The target is a leucine-rich repeat domain-containing protein from Planctomycetota.

Target sequence: MAGRKTRELMVTGFVLAAIGLPGCGGPEPDAEAKKVAQWVLKAGGTLTVSGAQRRIQSPADLPSGEFAILTIDLSQRPVRDKDLTNLIGLKNLQRLGLYQTEITDKGLKYLSGLQSLTELELSYTSITDKGLAELVKLKNLQKVYLTGTAVTDEGIKKLKEALPSVTVIRL

Starting nanobody, numbered sequentially along the chain: QVQLVESGGGLVQAEGSLRLSCLVSGDIFSRGQLGWYRQAPGKQREFVARINPLAETLYADSVRGRFTISKDNSKKTLYLQMGSLQPEDTAVYYCRLVYRGVYWGQGTQVTVSS

The predicted pose of the binder on its target:
């Protein structure tokens, strides 16, 4: 047994990386974070950002420096497919709320780059099984809400096969 | 088996009003997202209005302020009150219910004369 070989591999493969440095000020800022935050707030939504203790409900609440956007809630706001282009390039977004908005399957294409996304609220939107195909690109997705959408049991089954860790909520 | 039956369509003059009804058979009425869609001759079917189980509503821009969607859970009936009708509102209007699947009615014709 090469227990010595295993120990050397562990040392060589040890990720000293930023994962061991939680006190480094959190996630890398998003390049367009202020512009995106202002758009969310103008639309009547809310968000959370790095460096702020409270949910941001107005532009005055935004930090003065650079920040990462962590969550966005646009529920019940007049948000359409093309408005989701504002989200392209966000690297840190973990949760996105689109409850009761006007988005369709076409809008989900713009979410494909949100690789940090773990939770997505799509209840009472016009999403179908076609839109679920776009969600398979979100490799870290852990929870998706699809109540009141036109998705089928078959579509949900295919989504879960592609993303085995995802929890689907459809009441 | 869930069935949706629209009624209340007909011929009306411009600036007139109509009230559409959609009776839903079955026990899923109160749990579904309900809506109205329409299809004019030669055009694709388009969204008009919807209402979810929490009575939250959404309207297409073309009808906002003129149309009102509502429902009565005890009668299992969805309504569309259409006011200030214009010739452009001429279409077949379809009732739609979404609950673990999609259900459509047969449609009712609305014709608005100039």
């Amino acid at each position: 047994m090469a227990g010595r070989k295993t120990r050397e591999l562990m040392v060589t493969g040890f990720v000293l990386a930023a994962i061991g440095l939680p006190g480094c000020g959190g996630p890398e800022p998003d390049a367009e974070a202020k512009k995106v935050a202002q758009w969310v707030l103008k639309a009547g939504g809310t968000l959370t950002v790095s460096g702020a203790q409270r949910r941001i409900q107005s532009p005055a609440d935004l930090p003065s420096g650079e920040f990462a956007i962590l969550t966005i809630d646009l529920s019940q706001r007049p948000v359409r497919d093309k408005d989701l282009t504002n989200l392209i390039g966000l690297k840190n977004l973990q949760r996105l709320g689109l409850y009761q908005t006007e988005i369709t399957d076409k809008g989900l294409k713009y979410l494909s780059g949100l690789q940090s996304l773990t939770e997505l609220e799509l209840s009472y939107t016009s999403i179908t099984d076609k839109g679920l195909a776009e969600l398979v690109k979100l490799k870290n997705l852990q929870k998706v809400y699809l109540t009141g959408t036109a998705v089928t049991d078959e579509g949900i089954k295919k989504l879960k096969e592609a993303l085995p860790s995802v929890t689907v909520i459809r009441l | 088996q869930v069935q949706l039956v629209e009624s209340g369509g007909g011929l009306v003059q411009a600036e007139g009003s109509l009230r559409l009804s959609c009776l839903v058979s079955g026990d899923i009425f109160s749990r579904g997202q309900l809506g109205w869609y329409r299809q004019a001759p030669g055009k694709q079917r388009e969204f008009v209005a919807r209402i979810n189980p929490l009575a939250e509503t959404l309207y297409a821009d073309s009808v906002r302020g003129r149309f009102t969607i509502s429902k009565d859970n005890s009668k299992k009936t969805l309504y569309l009150q259409m006011g200030s009708l214009q010739p452009e509102d001429t279409a077949v209007y379809y009732c739609r219910l979404v609950y673990r699947g999609v259900y459509w009615g047969q449609g009712t014709q609305v014709t608005v004369s100039s």

All structures and outcomes here are computed predictions, and none has been checked by experiment.

## Trial 1: R100E

The binder's R100, in CDR3, sits near the like-charged R170 of the target. What does reversing its charge with R100E do?

It is predicted to diminish binding, and the variant cannot be placed reliably. Arginine may contribute something that outweighs the repulsion.

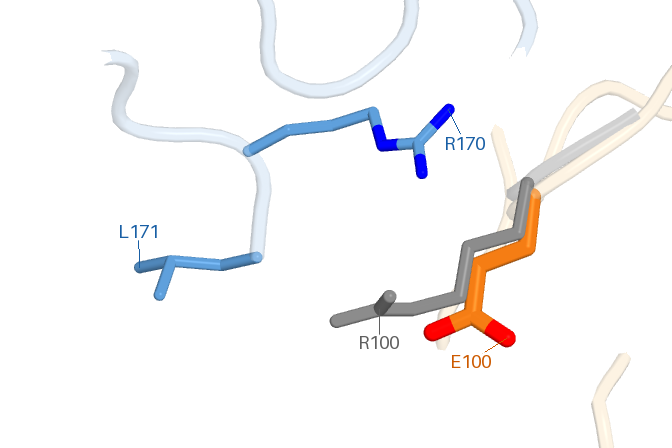
R100E overlaid on the parent pose near target R170 and L171, with the old side chain gray, the new one orange and target residues blue. Throughout, dashed lines are the polar contacts of just the one model drawn; the discussion ignores those that don't recur across predictions.

## Trial 2: R50Y

In CDR2, R50 hydrogen bonds to the backbone of target T101 and Y124. How does R50Y fare?

The mutation is predicted to diminish binding and leaves the docking uncertain. A rigid, neutral ring probably cannot replace a flexible, positive donor to backbone carbonyls.

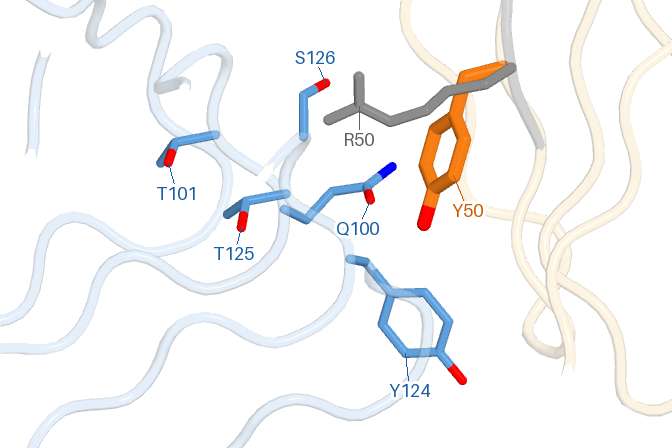
R50Y overlaid on the parent pose near target T101 and Y124.

## Trial 3: L58G

The binder's L58, in CDR2, rests against target E102. What follows from L58G?

Diminished binding is predicted, with no dependable binding mode. Glycine removes the side chain, likely leaving a gap and loosening the backbone.

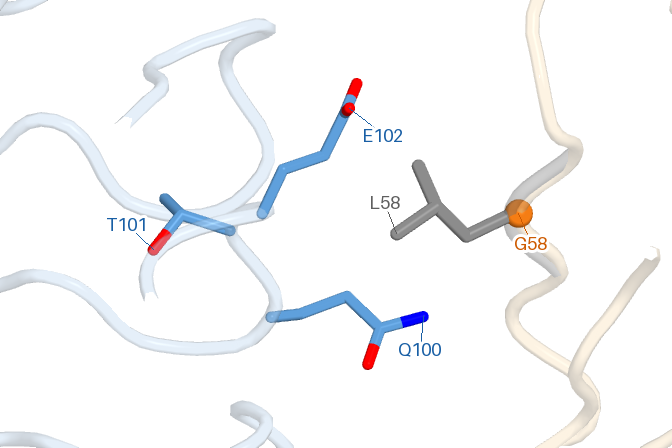
L58G overlaid on the parent pose near target Q100, T101 and E102.

## Trial 4: L54T

L54 in CDR2 only grazes target Y99. What is the effect of L54T?

It is predicted to diminish binding, and the model cannot settle on an arrangement. So slight a contact does not explain the loss.

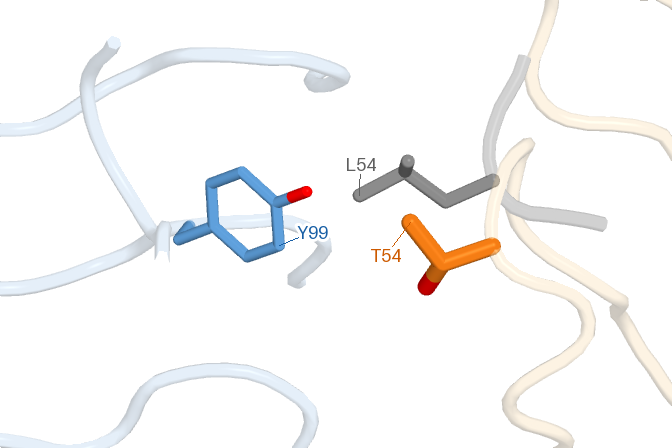
L54T beside target Y99.

## Trial 5: V102M

The binder's V102, in CDR3, lies against target A150. What does the longer side chain of V102M do?

It is predicted to boost binding and joins the parent sequence. Methionine keeps the A150 contact, while binder Q33 gains a hydrogen bond to the target's T125 backbone and binder R96 gains one to target S126. The flexible side chain may let the surfaces seat better.

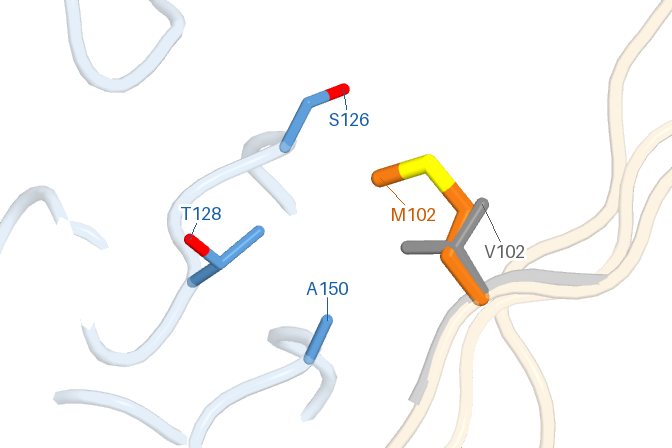
V102M near target S126, T128 and A150, with the old binder overlaid on the new pose.

## Trial 6: Y99F

The binder's Y99, in CDR3, just brushes target T149. Does removing its hydroxyl with Y99F matter?

The mutation is predicted to boost binding, so the parent sequence now carries V102M/Y99F. Phenylalanine touches T149 just as lightly, leaving the gain unexplained by contacts.

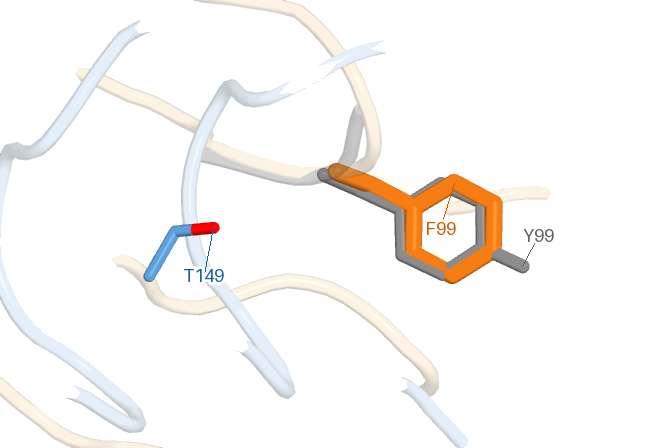
Y99F beside target T149.

## Trial 7: E56D

E56 in CDR2 leans on target Y99 and hydrogen bonds to it, while its backbone bonds to target Q100. What happens with the shorter E56D?

This is predicted to diminish binding. Aspartate keeps the hydrogen bonds but lies against target Q76 instead of Y99, suggesting that glutamate's length helps it cover the ring.

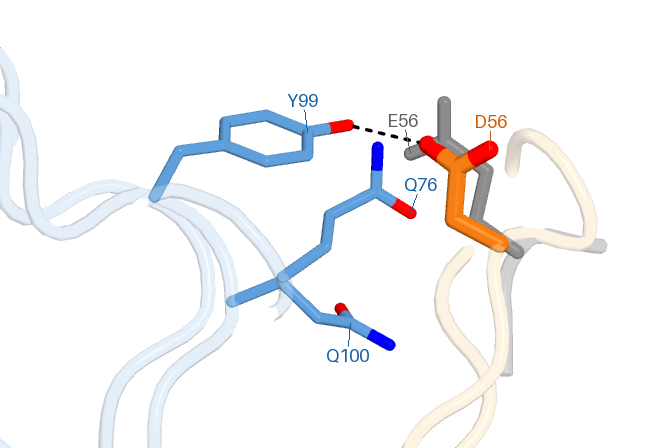
E56D among target Q76, Y99 and Q100.

## Trial 8: N52Q

In CDR2, N52 hydrogen bonds to target Y99 and Q100 and nestles against Q100 and Y124. How does N52Q compare?

It is predicted to diminish binding sharply, with no trustworthy placement. The amide remains, but an extra methylene probably pushes it past its partners.

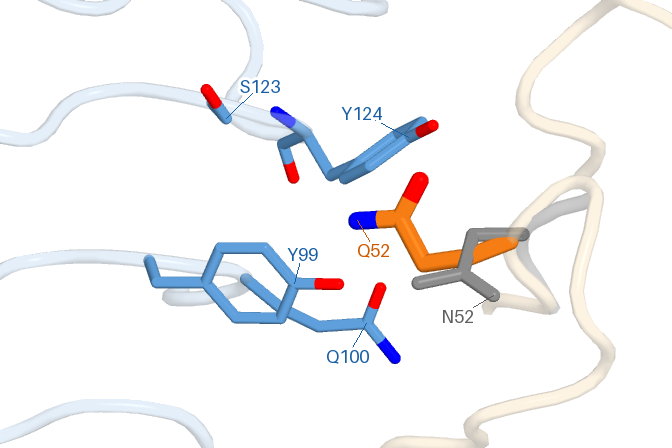
N52Q overlaid on the parent pose near target Y99, Q100 and Y124.

## Trial 9: T57K

T57 in CDR2 makes only glancing contact with target Q76 and Q100. What does adding a charge through T57K do?

Predicted binding is essentially unchanged, and the parent sequence keeps threonine. Lysine merely skims Q100, so this side chain probably contributes little.

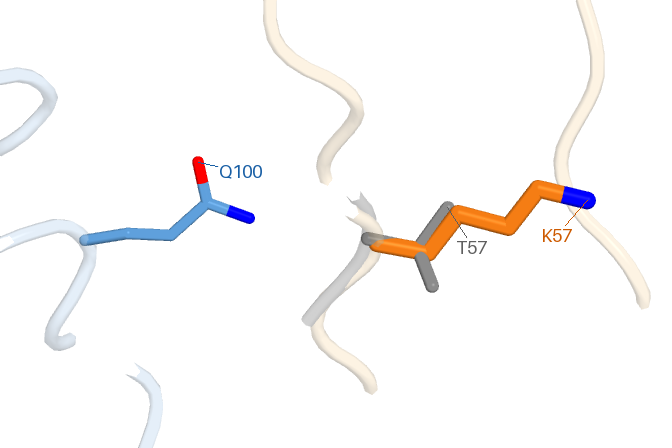
T57K beside target Q100.

## Trial 10: P53N

The binder's P53, in CDR2, sits against target Y124. What comes of P53N?

Binding is predicted to diminish greatly, and the complex becomes uncertain. Proline likely both stiffens the loop and offers the aromatic ring a nonpolar face, which asparagine cannot do.

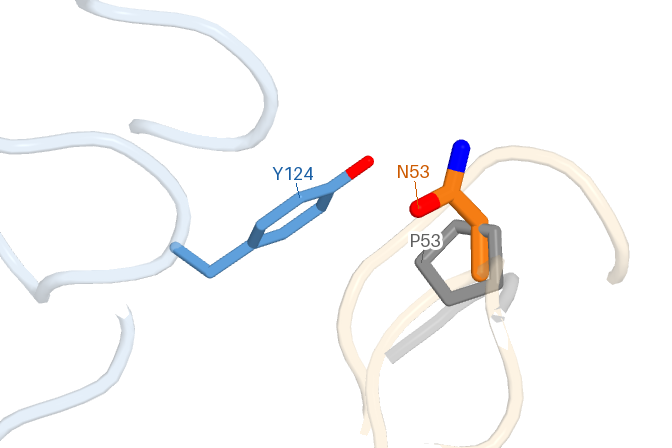
P53N overlaid on the parent pose beside target Y124.

## Trial 11: R100V

In the current parent sequence, R100 lies along target R170 despite their like charges and forms a backbone-to-backbone hydrogen bond with target T149. How does the neutral R100V fare?

It is predicted to diminish binding severely. Valine scarcely reaches target T149 and A150, binder M102 loses its A150 contact, and binder R64 approaches the like-charged target R77. Together with R100E, this suggests that arginine's long contact surface matters more than its repulsion.

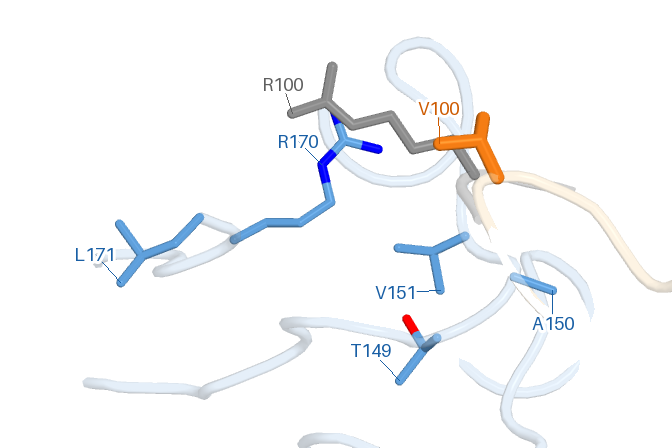
R100V near target T149, A150 and R170.

## Trial 12: V98P

V98 in CDR3 fits against target T149 and A150. What does V98P do?

A large drop in binding is predicted, with no reliable docking. Proline removes a backbone NH and restricts the chain, which may distort CDR3.

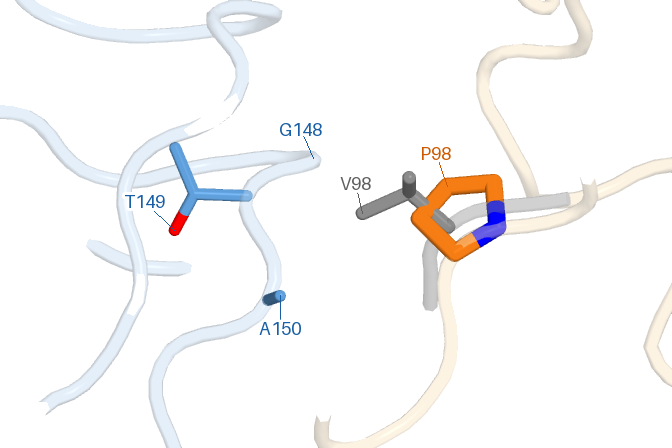
V98P overlaid on the parent pose near target G148, T149 and A150.

## Trial 13: R50K

The binder's R50 now hydrogen bonds to the backbone of target T101. What is the result of R50K, which keeps the charge?

It is predicted to boost binding strongly and enters the parent sequence. Lysine bonds to the target's T101 and Y124 backbones, lies against Q100 and E102, and forms a salt bridge with E102. That glutamate also gains a salt bridge from binder R96 and a hydrogen bond from binder Y37, though binder L58 loses contact with Q100. The compact ammonium group seems to fit better than arginine's broad tip or tyrosine's ring.

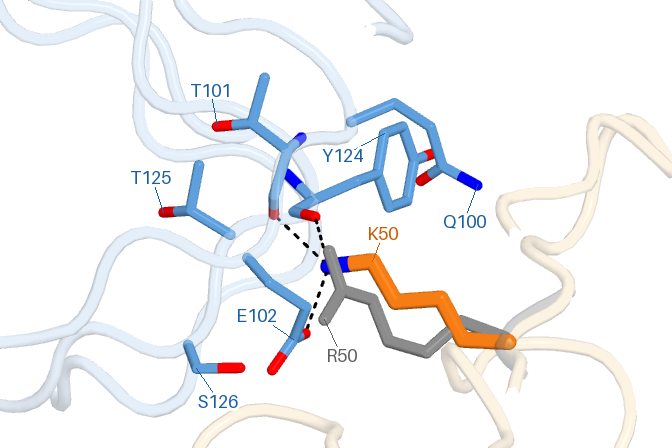
R50K among target Q100, T101, E102 and Y124.

## Trial 14: R96L

R96 in CDR3 forms a salt bridge with target E102 and a hydrogen bond with target S126. How does R96L compare?

The mutation is predicted to diminish binding greatly, leaving the orientation unresolved. Leucine can make neither bond, which probably explains the loss.

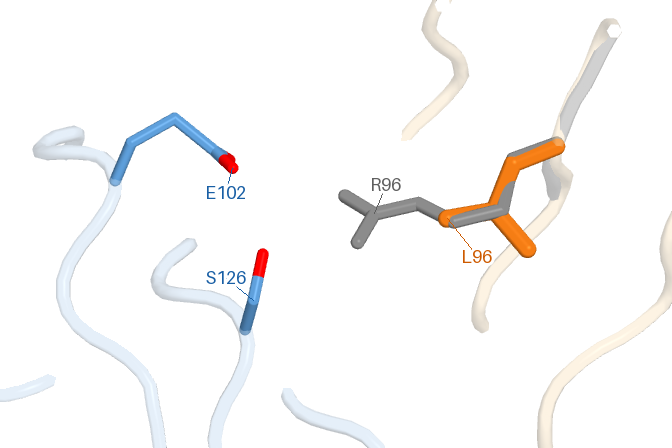
R96L overlaid on the parent pose near target E102 and S126.

## Trial 15: N52H

The binder's N52 now hydrogen bonds to target Q100 and contacts Q100 and Y124. What does the ring of N52H do?

It is predicted to diminish binding sharply. Histidine stays against both residues but bonds to target Y99 instead of Q100, while binder E56 loses its hydrogen bond and packing with Y99. The ring appears to disrupt its neighbour's interactions.

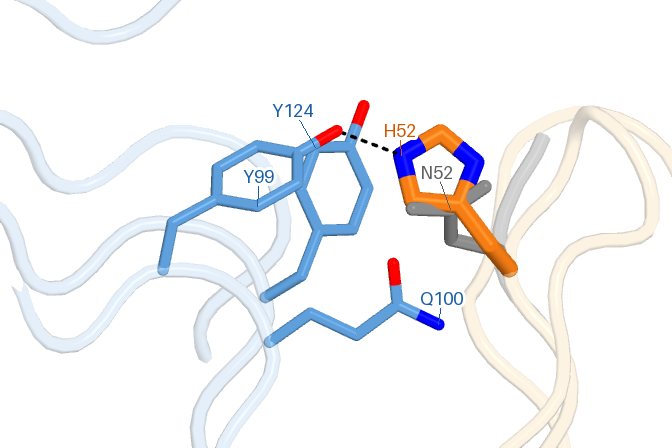
N52H among target Y99, Q100 and Y124.

## Trial 16: F99M

The binder's F99 lightly touches target T149. Does F99M make a difference?

Binding is predicted to stay about level, and phenylalanine is retained. Methionine makes the same faint contact, so an aromatic ring seems unnecessary here.

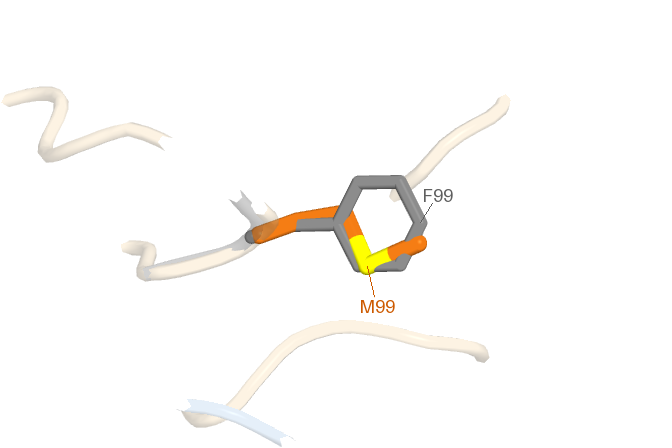
F99M, with no target residue near enough to be drawn.

## Trial 17: N52Y

With binder N52 still bonded to target Q100 and resting against Q100 and Y124, what does N52Y do?

Greatly diminished binding is predicted, without a credible arrangement. Glutamine, histidine and tyrosine are all larger than asparagine, so space is the likely constraint.

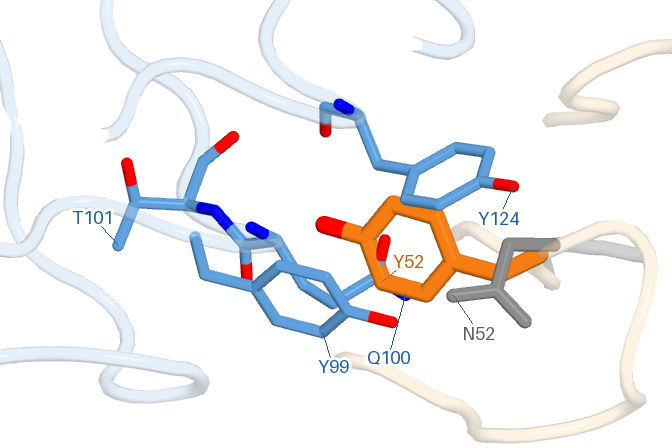
N52Y overlaid on the parent pose near target Y99, Q100 and Y124.

## Trial 18: L58H

The binder's L58 now nestles among target Q76, R77, P78, T101 and E102. How does L58H fare?

It is predicted to diminish binding severely, and the variant's position is uncertain. With L58G, this suggests that the site needs leucine's nonpolar bulk, which a flat, polar ring does not supply.

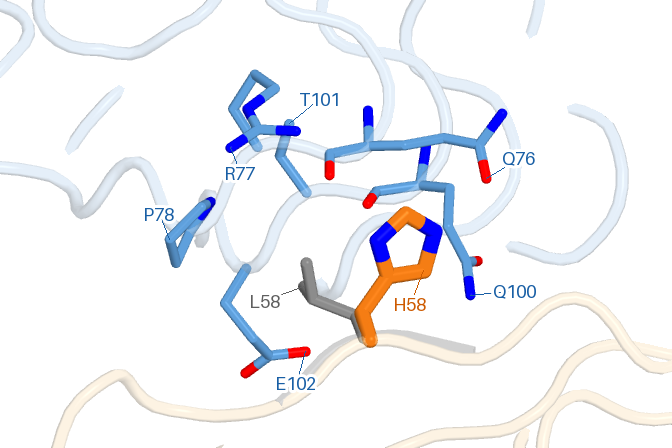
L58H overlaid on the parent pose near target Q76, R77, P78, T101 and E102.

## What the target wants

The best design carries R50K/Y99F/V102M. It is predicted to bind far better than the starting nanobody, with a confidently modelled interface.

Final sequence: QVQLVESGGGLVQAEGSLRLSCLVSGDIFSRGQLGWYRQAPGKQREFVAKINPLAETLYADSVRGRFTISKDNSKKTLYLQMGSLQPEDTAVYYCRLVFRGMYWGQGTQVTVSS

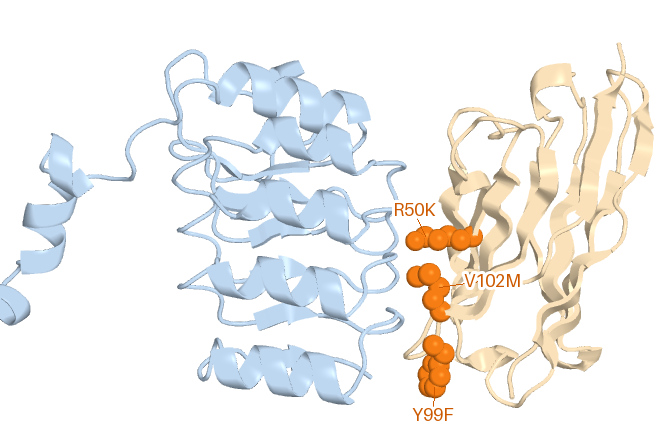
The final complex, with the target pale blue, the binder pale orange and the mutated side chains as orange spheres.

The predictions favor positive side chains around target E102: lysine at binder position 50, which also reaches the target backbone, and arginine at 96. Framework Y37 and F47 contact the same glutamate.

Around target Y99, Q100 and Y124, they favor a small amide at binder position 52, proline at 53 and the longer acid at 56, with Q33 contacting Y124 and bonding to the nearby backbone. Leucine is preferred at 58 and, less explicably, at 54.

Along target T149 and A150, the binder does best with V98, M102 and R100, despite the nearby target R170. Binder position 99 accepts phenylalanine or methionine, and 57 accepts threonine or lysine.

The predictions argue against enlarging binder residue 52, shortening 56, placing tyrosine at 50 or proline at 98, and trading away P53, L58, R96 or R100.